# Nanobody variants against a Flavobacterium DUF4907 protein

This site on the DUF4907 domain-containing protein from Flavobacterium posed a mixed chemical problem. Its strands and helix presented aliphatic side chains that needed a nonpolar cover, while the adjoining loops offered hydroxyls, a carboxylate and backbone groups that are costly to bury without hydrogen-bond partners. All structures and binding outcomes described here were computed rather than measured.

Target sequence: MKIQSIRVNTGWGYIISINNKIIIKQTIIPAISESKSFKSEKEALAVGRLVLDKLNSDNSPTITKNELVLLKIRI

Starting nanobody (VHH): QWQLVESGGGLVQAGGSLRLSCTASGFTLSTFLVGWYRQTAGNEREWVAFISVEGSTVYADSVKGRFTISRDNAKNTVYLQMNSLKPEDTAVYYCAAFNLATNRHSWGQGTPVTVSS

This is the structural model for those sequences.
């Protein structure tokens, strides 16, 4: 699995790919009520890495609000 | 409520084929990333195949060329066609659906597959 950042007009997102095929493209911060992009590339990649790690384990790749707090994601 | 139900598992001879089905009730699978996972005794679940919302399919190296994931939105169902089965494919197979935009997920209860030599 490979992770990349993506720049959008409103901020940053991430892409997860397997064998050069995109399986996830996330341009908004999960687990919040607003549809807001990540404020930085670093924050987008931090959340994307956690999603990738969860996909490779026996956990659901969904992100809790507490995980956003622990990763210090600005909202 | 939201449920995923797997079916189609069973006992098959090596070299044989099985088709697993994963049907959702209470929600629409077409907006979800859907994956098949498998688990052997004493091990963590491992992913086998994914189908994206846009229909892109990806496979673990151990099953590539033998397994095919597909989606039938009219039946709210995702399939795993398993061909050329090997004893090492013996596992409990789980269907999972993830919507990361809405932060929602569901897991099936699992369907056992046994491949005998």

Numbering ran sequentially along each chain and did not follow an antibody scheme. The binder met the target through its framework and its three variable loops, CDR1, CDR2 and CDR3. Each candidate was built from and compared with the current lead, the best design up to that point.

## Candidate 1: N103S

Binder N103, in CDR3, rested against target T62 and hydrogen-bonded to the backbone of target I63. The model estimated that N103S did not appreciably change binding, so the starting design remained the current lead.

Serine kept the I63 bond and traded T62 for target A31. Elsewhere, binder Y37 and F98 lost their hold on target L55, and binder L100 lost its backbone hydrogen bond to target Q26. Any local benefit may have been offset by these losses.

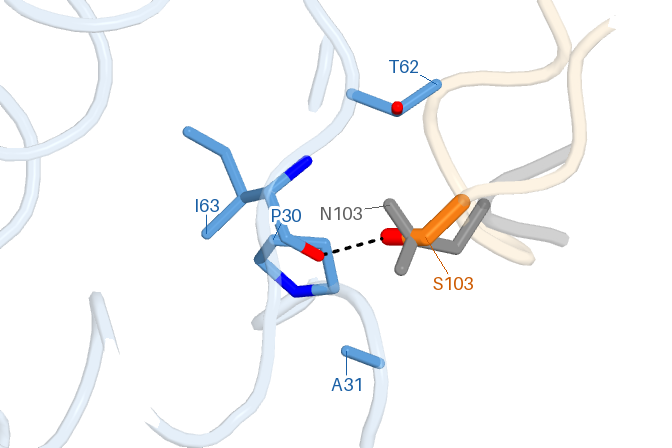
N103S beside target P30, A31, T62 and I63, with the old side chain gray, the new one orange and target residues blue. Throughout, dashed lines are the polar contacts of just the one model drawn; a bond that most other predictions lack is treated as absent in the text.

## Candidate 2: A101D

Binder A101, in CDR3, only grazed target Q26 and I28. With A101D applied, predicted binding was reduced, and the mutation was set aside.

Aspartate made the same marginal contacts, while binder F98 lost its packing against target L55. Bringing a charge near the interface without a good partner may have carried a desolvation cost.

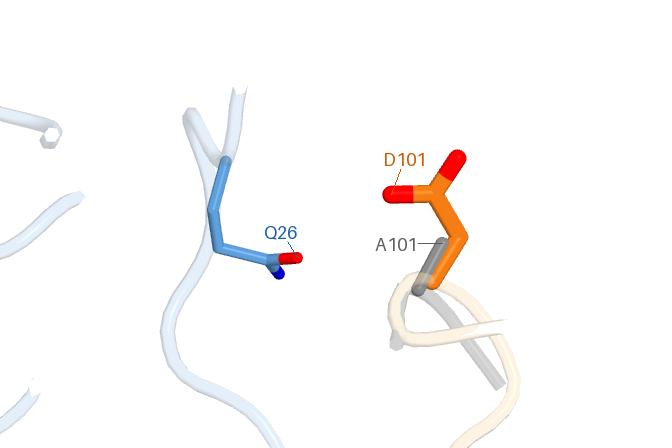
A101D near target Q26.

## Candidate 3: F50S/Y59F/N103S

In the binder's CDR2, F50 covered target I18 and L55, and Y59 brushed target N19. Binder N103 contacted target T62 and I63. F50S/Y59F/N103S was flagged in the prediction as probably far looser than the current lead, and was dropped.

The binder could not be placed reliably, leaving no new contacts to interpret. Removing the F50 ring from a hydrophobic patch was a plausible cause, although this candidate did not isolate it.

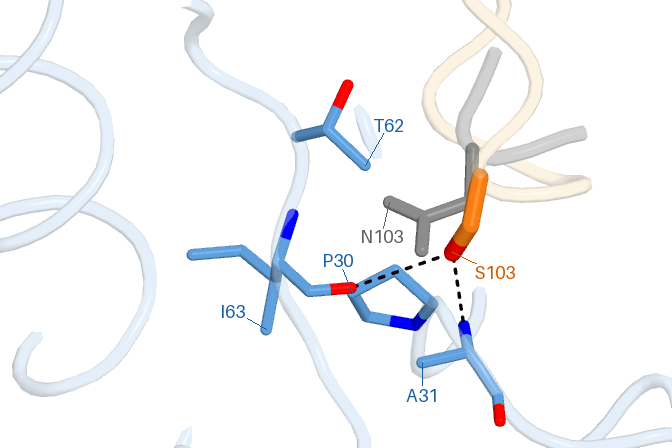
The N103S mutation of this candidate, with target P30, A31, T62 and I63.

## Candidate 4: H105S

Binder H105, in CDR3, lay against target S60 and T62 and hydrogen-bonded to the latter. Built from the current lead, the H105S variant was predicted to be the stronger binder, and it took over as the current lead.

Serine gave up those contacts and formed a hydrogen bond to target S60. A small hydroxyl probably suited this polar loop better than an imidazole ring did, despite covering less of it.

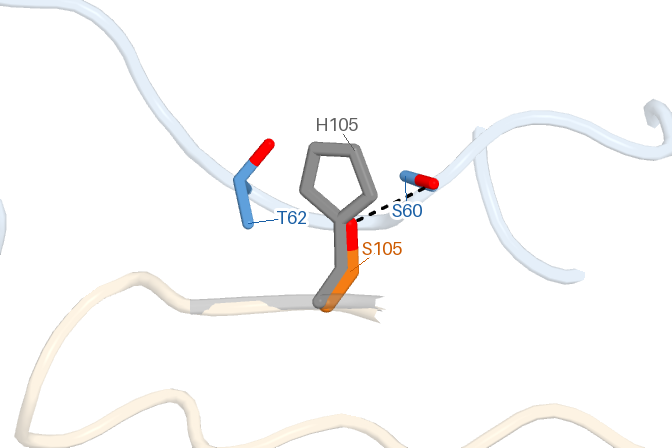
H105S with target S60 and T62.

## Candidate 5: F50L

The ring of binder F50 spanned target I18, on a strand, and L55, on the helix. The model estimated that F50L greatly diminished binding, so phenylalanine stayed.

Leucine scarcely reached target I18, I23 and L55, and binder Y37 and F98 also lost their L55 contacts. New packing of binder L33 against target I23 and binder L100 against target T62 did not compensate. Hydrophobicity alone appeared insufficient without the ring's reach and broad face.

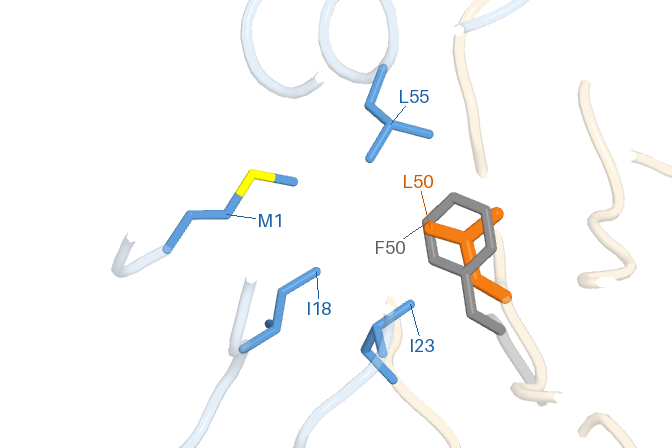
F50L among target M1, I18, I23 and L55.

## Candidate 6: N103S

With S105 now in the binder, N103 still touched target T62 and bonded to the backbone of target I63. With N103S applied, predicted binding was greatly enhanced. The current lead became N103S/H105S.

Serine again kept the I63 bond and met target A31. Binder Y37 moved from target L55 to D58, binder R45 exchanged its salt bridge and packing with D58 for a bond to that residue's backbone, and binder L100 reached target V51. Since the same mutation had been neutral alongside H105, the two serines may together have let CDR3 settle differently.

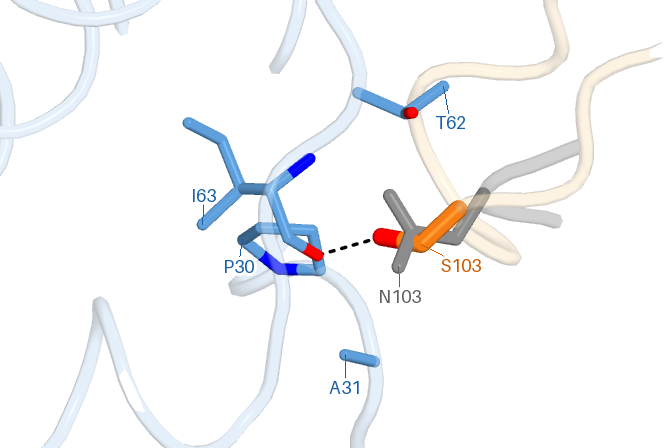
N103S with target P30, A31, T62 and I63.

## Candidate 7: L33F

Binder L33, in CDR1, sat against target I23 and I24. The prediction flagged L33F as probably looser than the current lead, and leucine was retained.

Phenylalanine kept both contacts and added target L55. Binder F98 and L100 gained contact with target T62, but L100 left target V51. The larger ring may have nudged CDR3 away from a better fit.

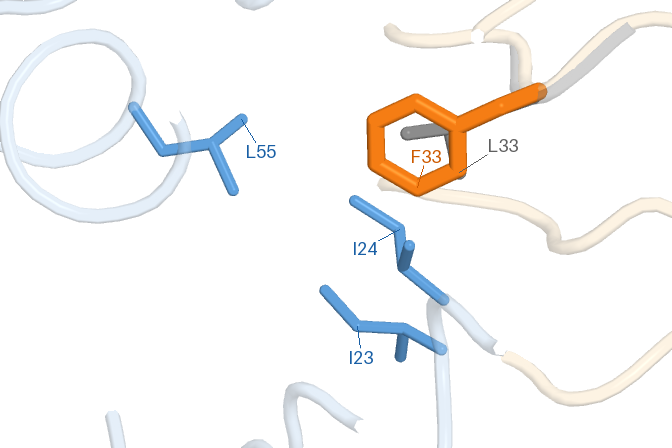
L33F with target I23, I24 and L55.

## Candidate 8: A101V

Binder A101 now rested on target I28 and shared a backbone-to-backbone hydrogen bond with target A31. The A101V variant was modelled as neither stronger nor weaker than the current lead, and was not carried forward.

Valine preserved the backbone bond but lost the I28 packing. That bond may have mattered more here than extra nonpolar bulk.

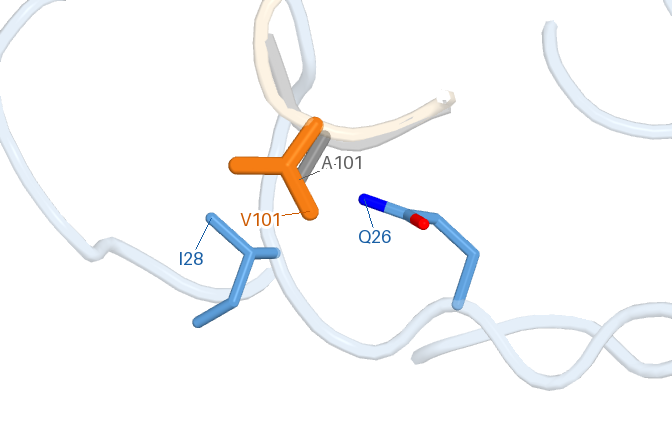
A101V beside target Q26 and I28.

## Candidate 9: T57G/V58Y/F98V

In CDR2, the backbone of binder T57 bonded to target K21, and binder V58 contacted target I18, K21 and I23. In CDR3, F98 lay over target S60 and P61. The model estimated that T57G/V58Y/F98V sharply diminished binding, and none of the three was kept.

No dependable binding geometry emerged. A more flexible backbone, crowding at position 58 and loss of the F98 ring could each have contributed.

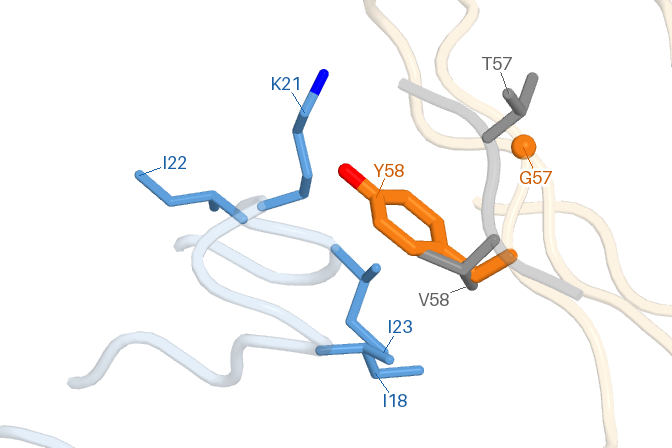
V58Y and T57G with target I18, K21, I22 and I23.

## Candidate 10: F50R/S56D/A101G

Binder F50 covered target I18 and L55, while S56 in CDR2 skimmed target I22 and I23. Binder A101 engaged target I28 and A31. With F50R/S56D/A101G applied, binding was expected to be greatly reduced, so the current lead stood.

The modelled complex was too uncertain to assign contacts. Placing a charged arginine on an aliphatic patch was a likely liability, consistent with the other F50 replacements, but its effect could not be separated from those of its companions.

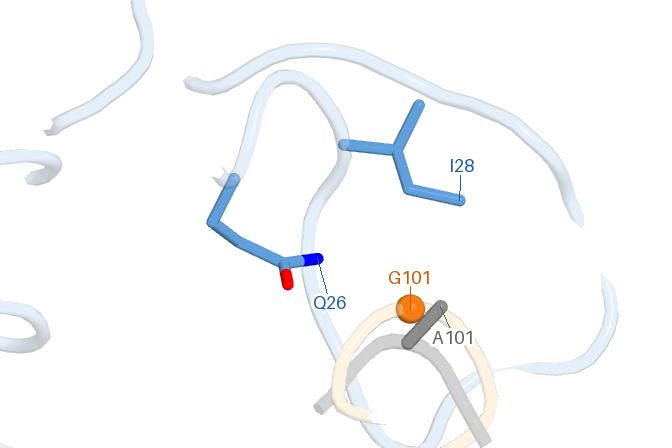
The A101G mutation of this candidate, with target Q26 and I28.

## Candidate 11: S105F

In the current lead, binder S105 made only glancing contact with target S60 and T62. S105F was flagged by the model as probably much looser, and was discarded.

The ring pressed against both residues. Binder R45, W47 and A101 gained contacts with target D58, M1 and Q26, respectively, while binder Y37 lost D58. As with histidine, bulk here may have disturbed the seating of CDR3, and phenylalanine offered the target's hydroxyls no hydrogen-bond partner.

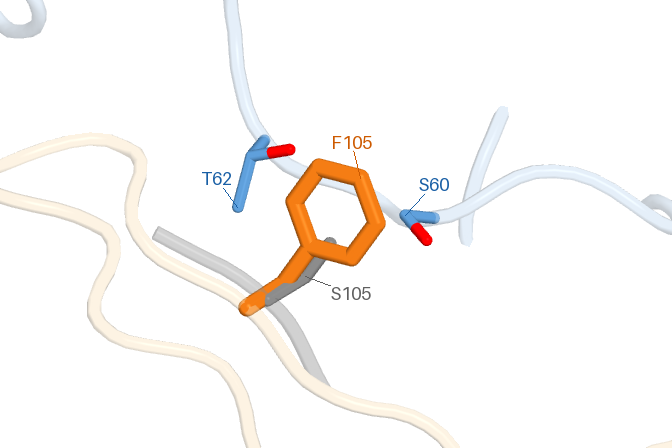
S105F with target S60 and T62.

## Candidate 12: L100F

Binder L100, in CDR3, nestled among target I24, V51 and P61. Built from the current lead, the L100F variant was computed to be the weaker binder and was not adopted.

Phenylalanine kept those contacts, adding target T62 and a backbone bond to target Q26. Around target D58, binder E44 and R45 gained contacts, including an R45 salt bridge, while Y37 withdrew. The contacts did not explain the decline.

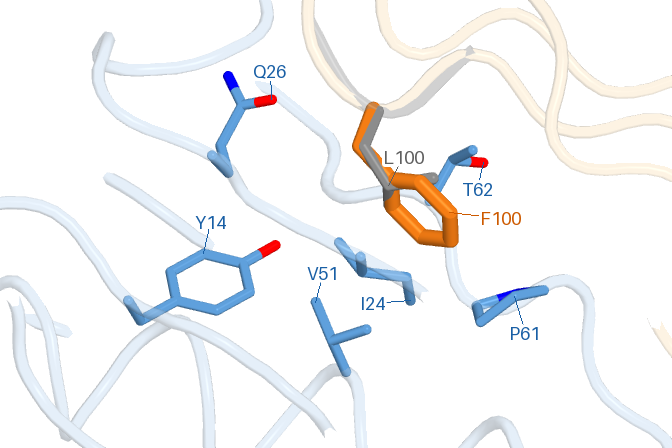
L100F among target Y14, I24, Q26, V51, P61 and T62.

## Candidate 13: S56N/A101D/R104Y

Binder S56 lightly touched target I22 and I23, and binder A101 met target I28 and the A31 backbone. R104, in CDR3, only brushed target T62. The model estimated that S56N/A101D/R104Y boosted binding, and all three entered the current lead.

Binder N56 hydrogen-bonded to the backbone of target I22. Binder D101 kept alanine's contacts and bonded to target Q26, while Y104 stayed peripheral. Binder L100 gained a backbone bond to Q26 and lost target V51. The added hydrogen bonds plausibly helped, though no single mutation could be credited. Unlike in candidate 2, where it had lowered predicted binding, the aspartate now had a polar partner.

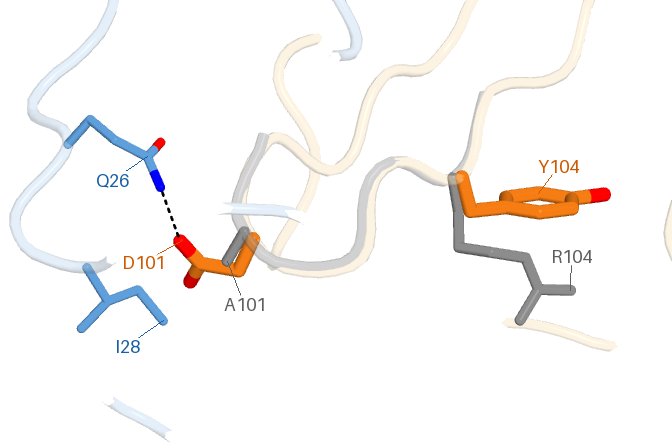
A101D and R104Y, with target Q26 and I28.

## Candidate 14: D101P

Binder D101 bonded to target Q26, leaned on I28 and paired with the A31 backbone. With D101P applied, modelled binding was reduced, and aspartate stayed.

Proline retained the contacts with target I28 and A31, but the bonds to Q26 from both this position and binder L100 disappeared. Their loss, perhaps compounded by proline's restricted backbone, was the likely cost.

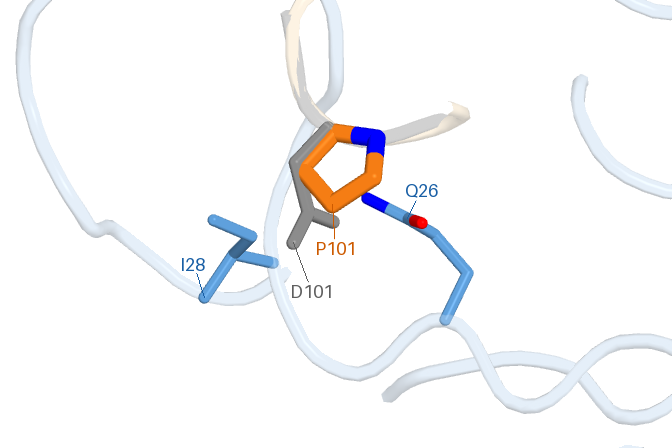
D101P beside target Q26 and I28.

## Candidate 15: F98L

Binder F98 lay across target S60 and P61. The prediction flagged F98L as probably far looser than the current lead, so it was rejected.

Leucine reached only P61, and binder framework residues Y37, R45 and W47 all lost their contacts with target D58. Aromatic rings stack well against proline, and this one may also have held the target loop in register with the framework.

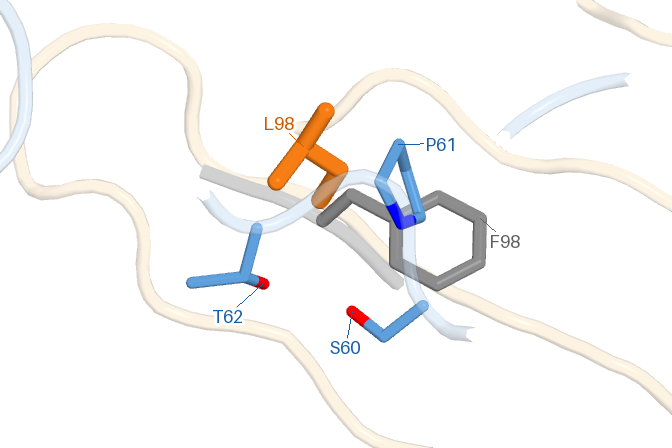
F98L with target S60, P61 and T62.

## Candidate 16: S105Y

Binder S105 remained at the fringe of target S60 and T62. The S105Y variant was predicted to bind more weakly than the current lead, which kept its serine.

Tyrosine covered both residues with no contact changes elsewhere, again suggesting that a ring fitted poorly here. Its hydroxyl may have made it more tolerable than phenylalanine, although the two were tested in different backgrounds.

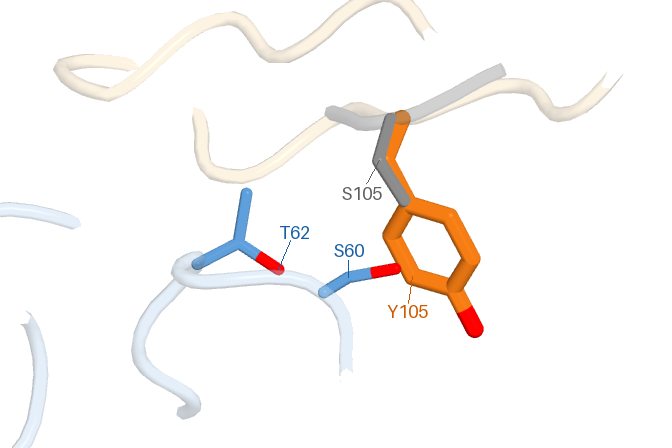
S105Y with target S60 and T62.

## Candidate 17: Y104A

Binder Y104 had only a marginal contact with target T62. The model estimated that Y104A left binding essentially unchanged, and the current lead was retained.

Alanine was similarly peripheral, and binder S103 lost its packing against target A31. The tyrosine ring therefore seemed dispensable, though whether removing the original arginine had helped remained open.

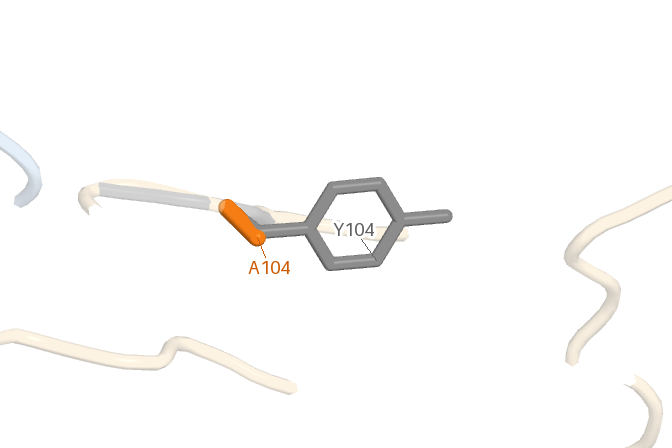
Y104A, with no target residue close enough to be drawn.

## Candidate 18: V58A

Binder V58 sat against target I18, K21 and I23. With V58A applied, predicted binding was maintained, and valine stayed in the current lead.

Alanine still touched both isoleucines. Binder T57 lost its bond to target K21 and binder S103 its contact with target A31, but binder F50 gained target I23 and the binder's Y59 backbone bonded to target N19. These exchanges may have roughly cancelled.

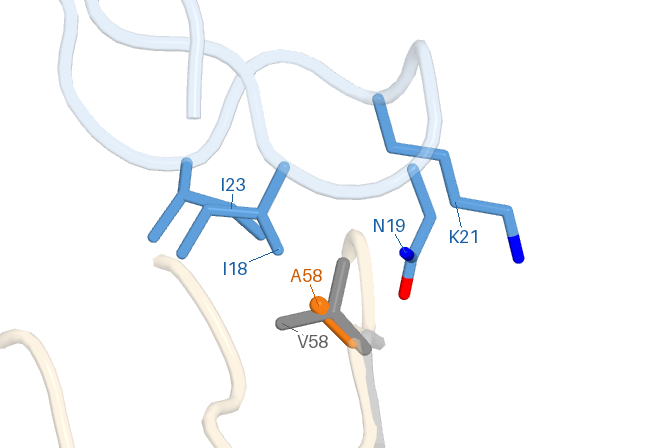
V58A with target I18, N19, K21 and I23.

## Candidate 19: N99R

Binder N99, in CDR3, hardly reached target T62. N99R was flagged by the model as probably looser than the current lead, and was not kept.

Arginine made no closer contact, while binder D101 lost its bond to target Q26 and binder S103 slipped off target A31. The effect was probably indirect, through a change in the shape of CDR3.

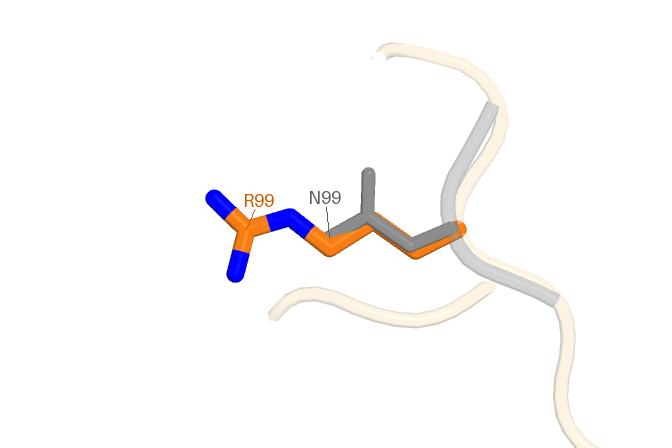
N99R, with no target residue near enough to be shown.

## The resulting design: S56N/A101D/N103S/R104Y/H105S

Candidate 13 was the best design overall. It was predicted to bind far better than the starting nanobody, and its interface was modelled with confidence.

Final sequence: QWQLVESGGGLVQAGGSLRLSCTASGFTLSTFLVGWYRQTAGNEREWVAFISVEGNTVYADSVKGRFTISRDNAKNTVYLQMNSLKPEDTAVYYCAAFNLDTSYSSWGQGTPVTVSS

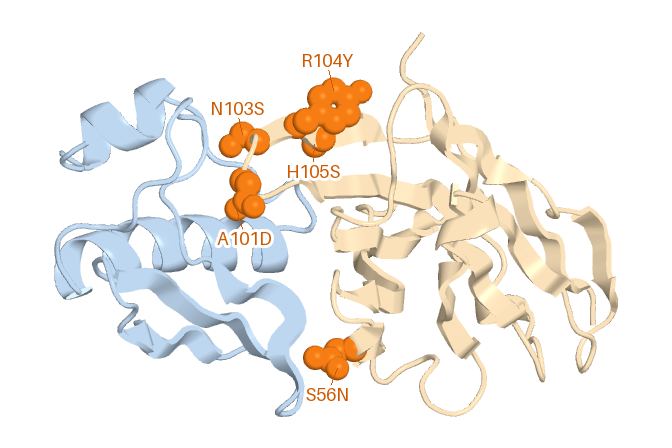
The whole final complex, with the target pale blue, the binder pale orange and side chains that differ from the start as orange spheres.

## What the predictions favored against this target

The predictions favored two aromatic anchors on the binder: F50 over target I18 and L55, and F98 over target S60 and P61. Even leucine was a very poor substitute for either. At binder positions 33 and 100, beside target I24, the preference reversed, and leucine outperformed phenylalanine.

Around this core, compact polar side chains did best. Serine was favored at binder 105 and, once that was in place, at 103, facing target A31 and I63. Binder N56 and D101, favored as part of a combination, bonded to the target's I22 backbone and Q26. Framework residues Y37, R45, W47 and W107 held target D58 and S60 but were never varied, while binder positions 58 and 104 tolerated alanine.

The changes to avoid were shrinking either anchor, putting rings at binder 33, 100 or 105, and introducing arginine at 99, or proline or an unpartnered charge at 101. Extra contacts often came with weaker predicted binding, so the models favored side chains sized to their site and judged together with their neighbors.